# A nanobody against a fungal CFEM domain-containing protein

The target is an extracellular membrane CFEM domain-containing protein from leotiomyceta.

Target sequence: MKAFFVALLALPTTLAAPLASEFPMQSLECTCMNAAGETRASGICQYLGGLLNSPGEWCFRAVSWAPAMDTVFNNEKCAEMWGSEWKKGFCKPVTLCQGLGGPDYYTPC

Starting nanobody, numbered sequentially along the chain: QVQLQESGGGLVQAGGSLRLSCAASGTISSSNPMGWYRQAPGKEREFVATILFSFLTFYADSVKGRFTISRDNAKNTVYLQMNSLKPEDTAVYYCAVLIPEDPGRNRYSAYWGQGTQVTVSS

The predicted pose of the binder on its target:
């Protein structure tokens, strides 16, 4: 049983919460990982409305209209995007605040 | 500038199907994701599906297995095949392209269509 899978079930889904964004907001940041523990999300992350959180390549949802990142960085999609070396998707909790562009834009806090 | 025009919405019975189309005019490439979003009355706009590079697809969990996104790059058109429709799918459906302008400052341009109404009766 993976702890981040339980945490995903406990997070309020921003897709199901129709009210204006309230900050700080609980969200997920996600990546694809190889056997060495290296992280990869760059390119795909930014094209889908995400940004990378340091250190490593952890993709958080940077705009309110972006997909939830666990629908992007799962095992099936990681293998499809980067090949079998990178087939493991991982997500962890991240707290987001309002970014510089207004309430539809997010940044880790 | 990019201009998007949706079509194919309408009234359908629960369990039915609809196919949405979105034709883009202006300068876009297959590397620019095109997608579908929806907004029900009193709710925020939510992600439905997106396609990148004409093949890499992503779906909201609520529609996975029922909806299929596809793209015809020669026609600059994206499609959403919606099967097994439920009353909860009732919304205005928007086509969009998302272009990051300044990712370091969390700045994105989203180009939206006018929307097409989908109504699913029980």

Every structure and binding outcome here is a computer prediction, not a measurement.

## The CDR loops and target Y47

What happens when the binder takes F to W at position 55, P to V at 100, P to I at 103 and Y to F at 108? The modelled interface improves, making this the current lead. In CDR2, W55 rests against target E80, which phenylalanine only grazed. In CDR3, V100 and I103 both reach target Y47. F108 gives up tyrosine's hydrogen bond to the target's G50 backbone but stays against G49, L51 and V63. Added nonpolar contact plausibly helps, though no single replacement can claim the credit.

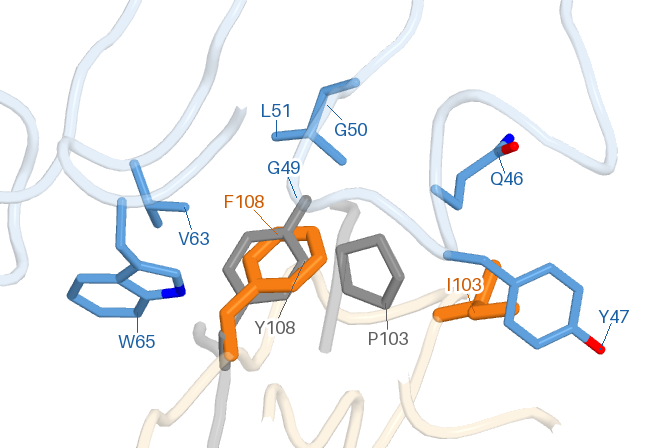
Y to F at 108 and P to I at 103 near target Q46, Y47 and L51, with old side chains gray, new ones orange and target residues blue. Throughout, dashed lines are the polar contacts of just the one model drawn; the text follows the consensus of the predictions, so the two can differ.

How about L to I at position 52 with I to A at 103? Again the modelled interface improves, and both are carried forward. I52 keeps target Y47 but leaves L48, while A103 loses steady contact. The explanation may be a shift in pose: framework R45 now meets target W65, and framework F47 forms a backbone-to-backbone hydrogen bond with it.

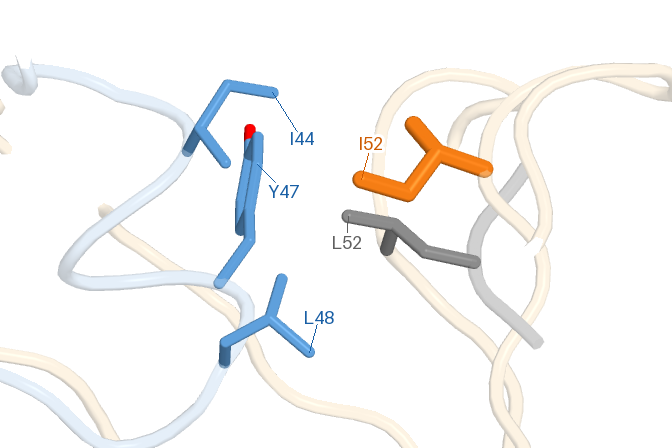
L to I at 52 beside target I44, Y47 and L48.

Where do A to I at position 103, G to A at 104 and A to V at 110 take us? To a poorer modelled interface, so the current lead stays. I103 only skims the target, A104 makes no steady contact, and V110 lies on target W65 as alanine did. Binder F108 loses target Q46 and L51, suggesting that the extra bulk unsettles CDR3.

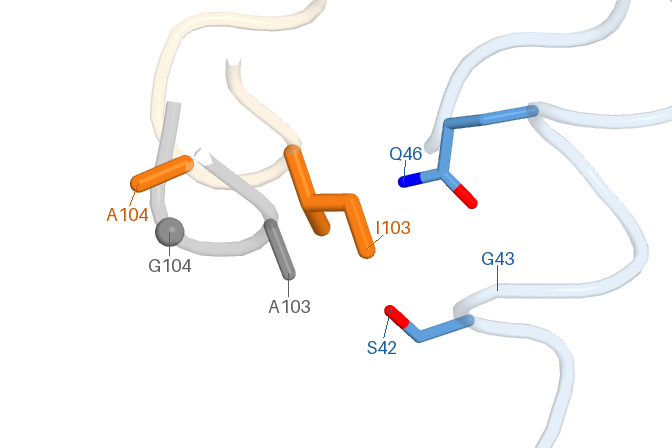
A to I at 103 and G to A at 104 near target S42, G43 and Q46.

What follows from S to L at position 31, L to Y at 98, V to Q at 100 and A to V at 110? The modelled interface deteriorates. Y98 gains a hydrogen bond to target W65, but binder F47 loses its own, and F108 and V110 draw away from that tryptophan. Polar Q100 loosens valine's contact with target Y47, and L31 remains marginal. One new hydrogen bond apparently cannot repay the disturbed packing.

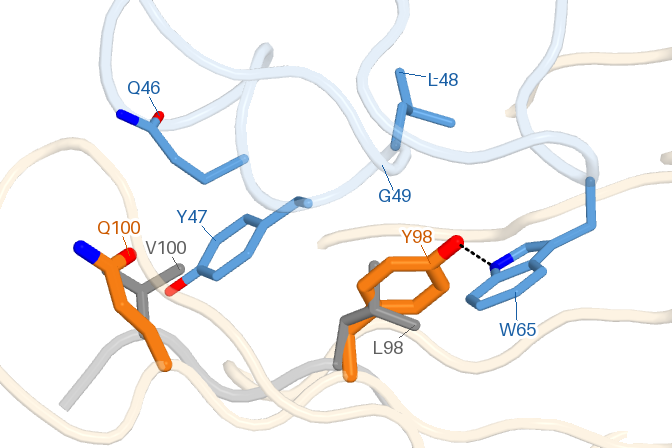
L to Y at 98 and V to Q at 100 with target Y47, L48 and W65.

## CDR3 along target Q46 to L52

What do N to R at position 32, I to M at 52 and N to F at 106 do? The modelled interface deteriorates sharply. Binder N106 hydrogen-bonded to target Q46 and the L52 backbone, which a phenyl ring cannot do, although F106 lies against Q46 and L51. M52 adds target I44, while R32 in CDR1 finds no steady partner. The lost polar anchor is a likely cost.

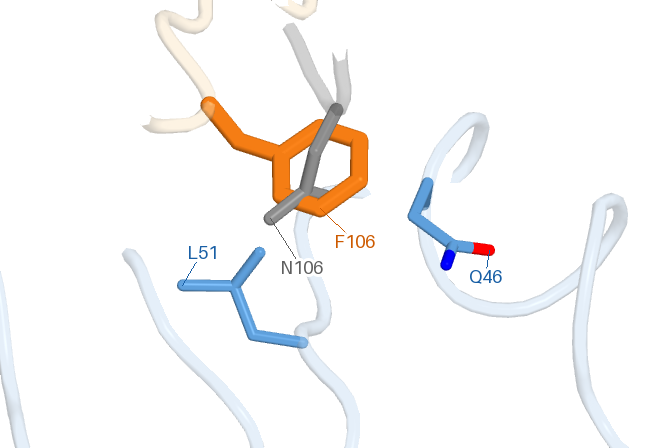
N to F at 106 near target Q46 and L51, with the old binder laid onto the new pose.

And N to D at position 32, L to A at 98, R to Q at 107 and F to G at 108? The deterioration is severe, and the model cannot place the binder reliably. Binder residues 32 and 107 had little contact, but L98 covered target Y47, L48 and W65, and F108 stretched from Q46 to W65. Shrinking both probably hollows out the hydrophobic core.

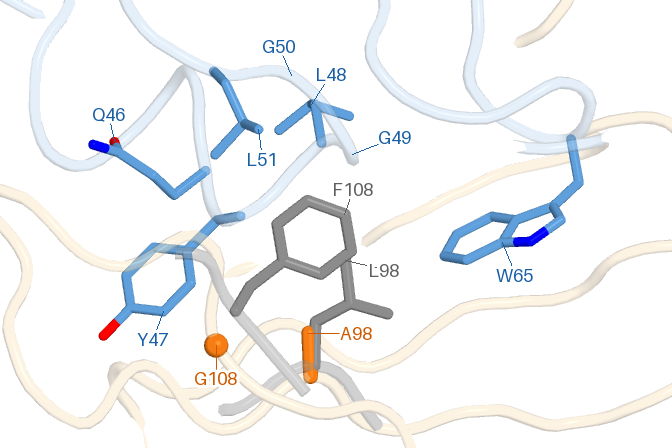
F to G at 108 and L to A at 98, laid onto the earlier pose beside target Y47, L48 and W65.

What comes of P to A at position 33, V to P at 100 and A to E at 103? The modelled interface improves, and this becomes the current lead. A33 and P100 keep their predecessors' contacts around target Y47, and E103 makes no steady contact. The gains lie elsewhere, perhaps through altered loop shape: binder N32 settles on target Y47, F53 on M81 and W55 on E80. Binder N106 lets go of target Q46 but keeps its bond to the L52 backbone.

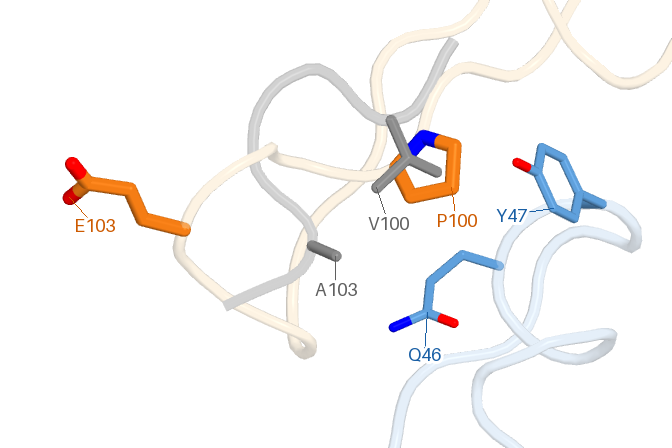
V to P at 100 and A to E at 103 near target Q46 and Y47.

Suppose we restore three starting residues, with I to L at position 52, W to F at 55 and F to Y at 108? The modelled interface deteriorates. L52 adds target I44, but the smaller F55 loses M81 and only brushes E80, and Y108 loses V63. This agrees with the earlier steps, without telling us which reversal matters most.

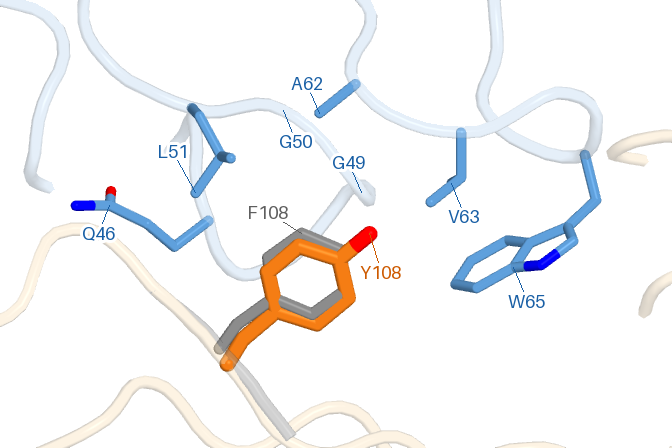
F to Y at 108 among target Q46, L51, V63 and W65.

## CDR2 and the helix bearing K77 and M81

How does the binder take L to K at position 56, N to F at 106 and A to H at 110? Its modelled interface deteriorates markedly. Lysine might seem a partner for target E80, yet K56 keeps only M81 of leucine's contacts with I44, E80 and M81. F106 forfeits the hydrogen bond to the target's L52 backbone. H110 stays on target W65, but binder L98 and F108 leave it, possibly crowded out.

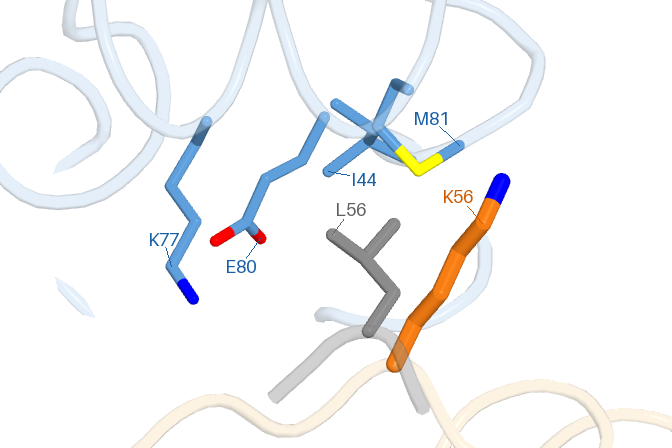
L to K at 56 near target I44, E80 and M81.

What about F to W at position 58, P to I at 100 and R to Y at 105? The modelled interface holds about level, so the current lead stays. W58 retains target I44, L48, V72 and K77, adds M81, and hydrogen-bonds to the V72 backbone. I100 adds target G43. However, Y105 loses arginine's contact with target L52, and binder F53 and L56 each shed a contact, so gains and losses may cancel.

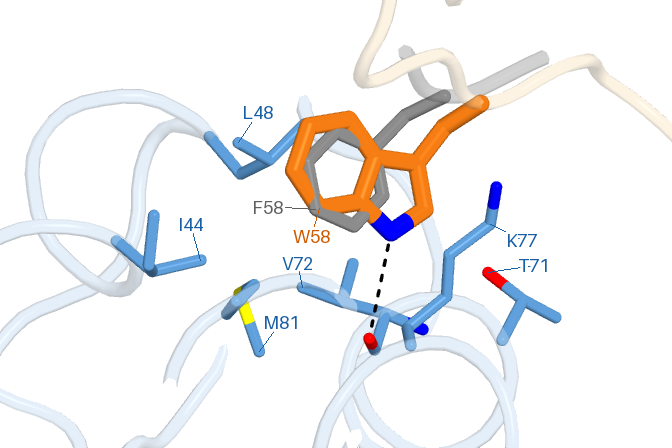
F to W at 58 among target I44, L48, V72, K77 and M81.

## The hydrophobic core and its polar edges

What is the effect of N to L at position 32, N to I at 106 and F to S at 108? A steep deterioration of the modelled interface, with a shifted pose. The two asparagines hydrogen-bonded to target Y47 and the L52 backbone, and their nonpolar successors cannot. Small S108 only skims the surface phenylalanine covered, and framework F47 loses its bond to target W65.

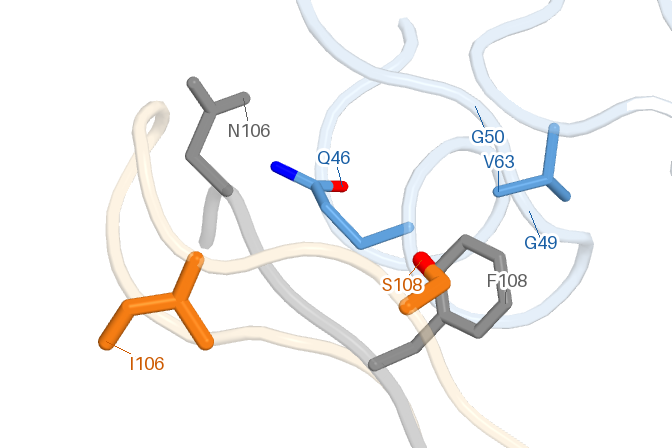
F to S at 108 and N to I at 106 near target Q46, G49 and V63, with the old binder laid onto the new pose.

Now consider F to R at position 58, L to P at 98 and F to S at 108: what results? The modelled interface deteriorates drastically, leaving no trustworthy pose. All three original side chains lay on hydrophobic target residues, including L48 and W65. Charged arginine and small serine are poor substitutes, and proline may also distort the base of CDR3.

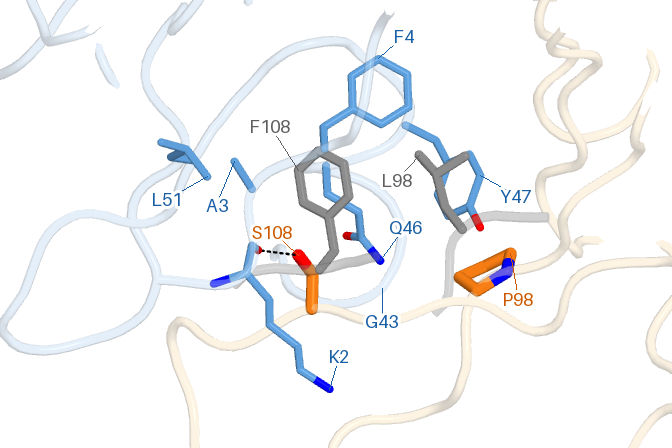
F to S at 108 and L to P at 98, with target F4, Q46, Y47 and L51.

What do we get from I to L at position 52, T to H at 57 and F to H at 58? A far poorer modelled interface, with no dependable placement. Leucine at 52 has docked before, so suspicion falls on the histidines. Binder T57 bonded to target K77 through its backbone, which histidine could also do, but H58 is smaller and more polar than the ring that lay against target I44, L48 and V72.

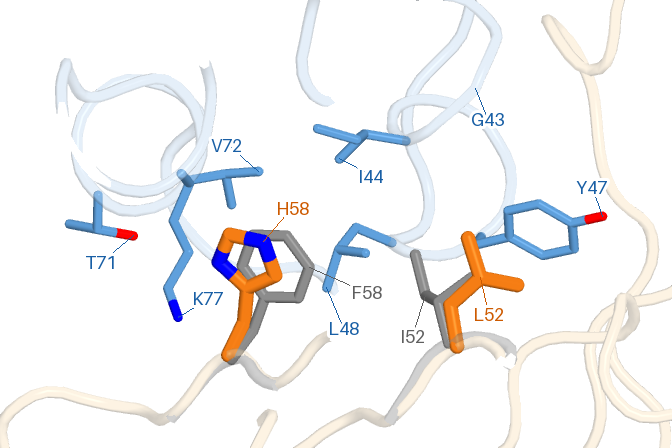
F to H at 58 and I to L at 52, laid onto the earlier pose beside target Y47, L48 and V72.

How does the design respond to L to K at position 56 with F to E at 58? The modelled interface deteriorates heavily, and no convincing pose emerges. On paper these charges complement target E80 and K77. But the original side chains also covered target I44, L48, V72 and M81, and burying charge there probably costs more than salt bridges could return.

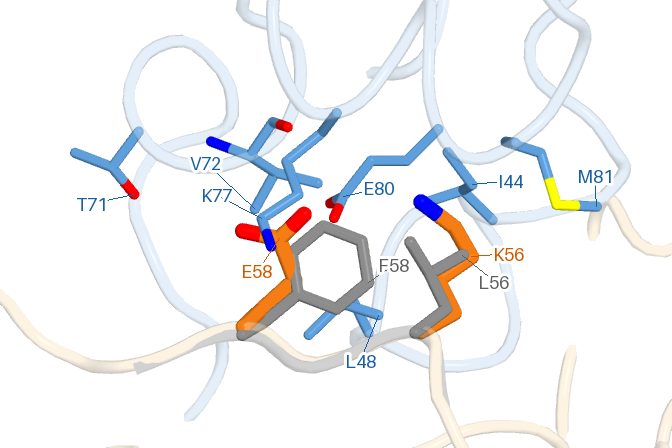
F to E at 58 and L to K at 56, laid onto the earlier pose near target I44, K77 and E80.

## CDR1 and its neighbours around Y47

What happens with N to H at position 32 and F to W at 58? The modelled interface deteriorates greatly and the pose moves. H32 loses asparagine's hydrogen bond to target Y47 and hardly reaches it. W58 again adds target M81, this time without the V72 bond. Since W58 appeared in a step that held level, position 32 is the likelier cause, though it is not isolated.

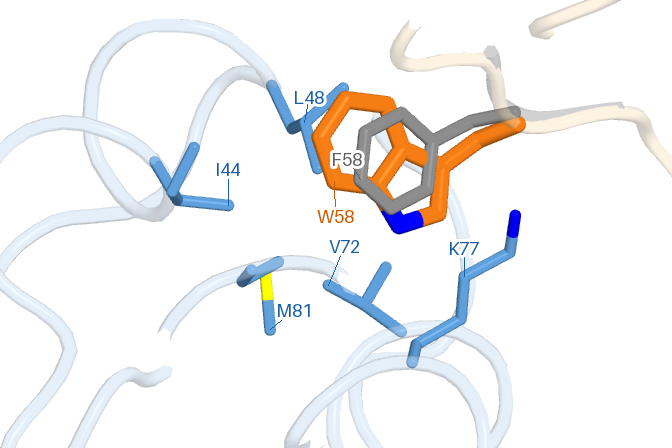
F to W at 58 among target L48, V72 and M81, with the old binder laid onto the new pose.

What of N to R at position 32, I to V at 52, L to R at 56 and R to K at 105? The modelled interface deteriorates severely, and the binder's placement becomes uncertain. Binder N32 and I52 both held target Y47, L56 lay by I44 and M81, and R105 rested on L52. Without a reliable structure, we can only suspect that long, charged arginines fit poorly at 32 and 56.

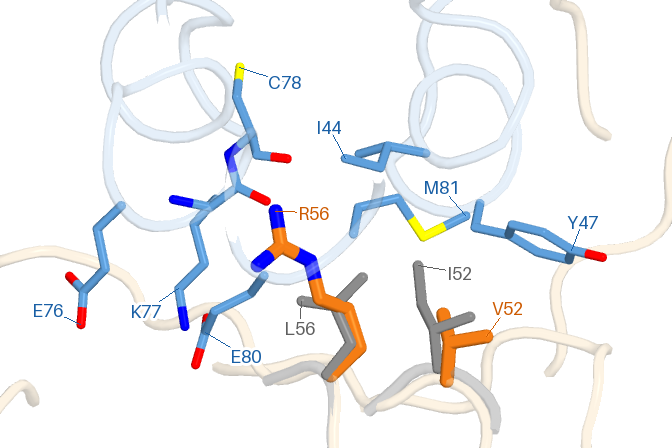
L to R at 56 and I to V at 52, laid onto the earlier pose near target Y47, E80 and M81.

How do S to N at position 31, P to V at 100 and N to G at 106 fare? The modelled interface deteriorates substantially as the pose shifts. N31 reaches target Y47, but binder N32 and A33 lose it, and V100 leaves target Q46. G106 drops the bond to the target's L52 backbone. Valine at 100 served in earlier leads, which points tentatively toward glycine or the rearranged CDR1.

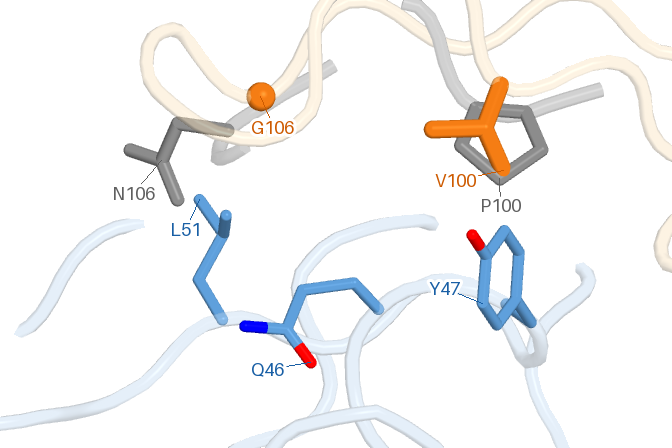
P to V at 100 and N to G at 106 near target Q46, Y47 and L51, with the old binder laid onto the new pose.

## What this target wants

The best design is the lead from the seventh step, whose modelled interface is confident and much improved over the start. It carries P to A at position 33, L to I at 52, F to W at 55, P to E at 103 and Y to F at 108.

Final sequence: QVQLQESGGGLVQAGGSLRLSCAASGTISSSNAMGWYRQAPGKEREFVATIIFSWLTFYADSVKGRFTISRDNAKNTVYLQMNSLKPEDTAVYYCAVLIPEDEGRNRFSAYWGQGTQVTVSS

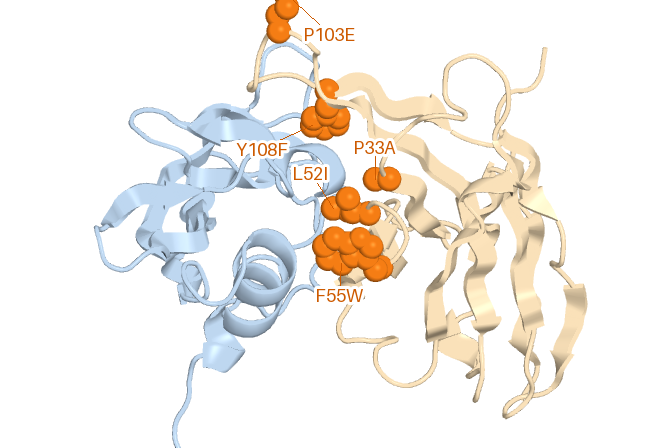
The final complex, with the target pale blue, the binder pale orange and side chains that differ from the start as orange spheres.

Because replacements always came in groups, these preferences are inferences. The predictions favor a hydrophobic core, with binder L98 and F108 covering the target from Q46 to W65, and small A110 and the framework surrounding W65. In CDR2 they favor an aromatic phenylalanine at 58, or possibly tryptophan, with L56 and W55 against target E80 and M81. Binder A33, I52 and P100 suit the surface around target Y47.

They also favor asparagine at binder positions 32 and 106, hydrogen-bonding to target Y47 and the L52 backbone; every step replacing either fares far worse. They disfavor charge at 56 or 58, small residues at 98 or 108, and extra bulk at 110.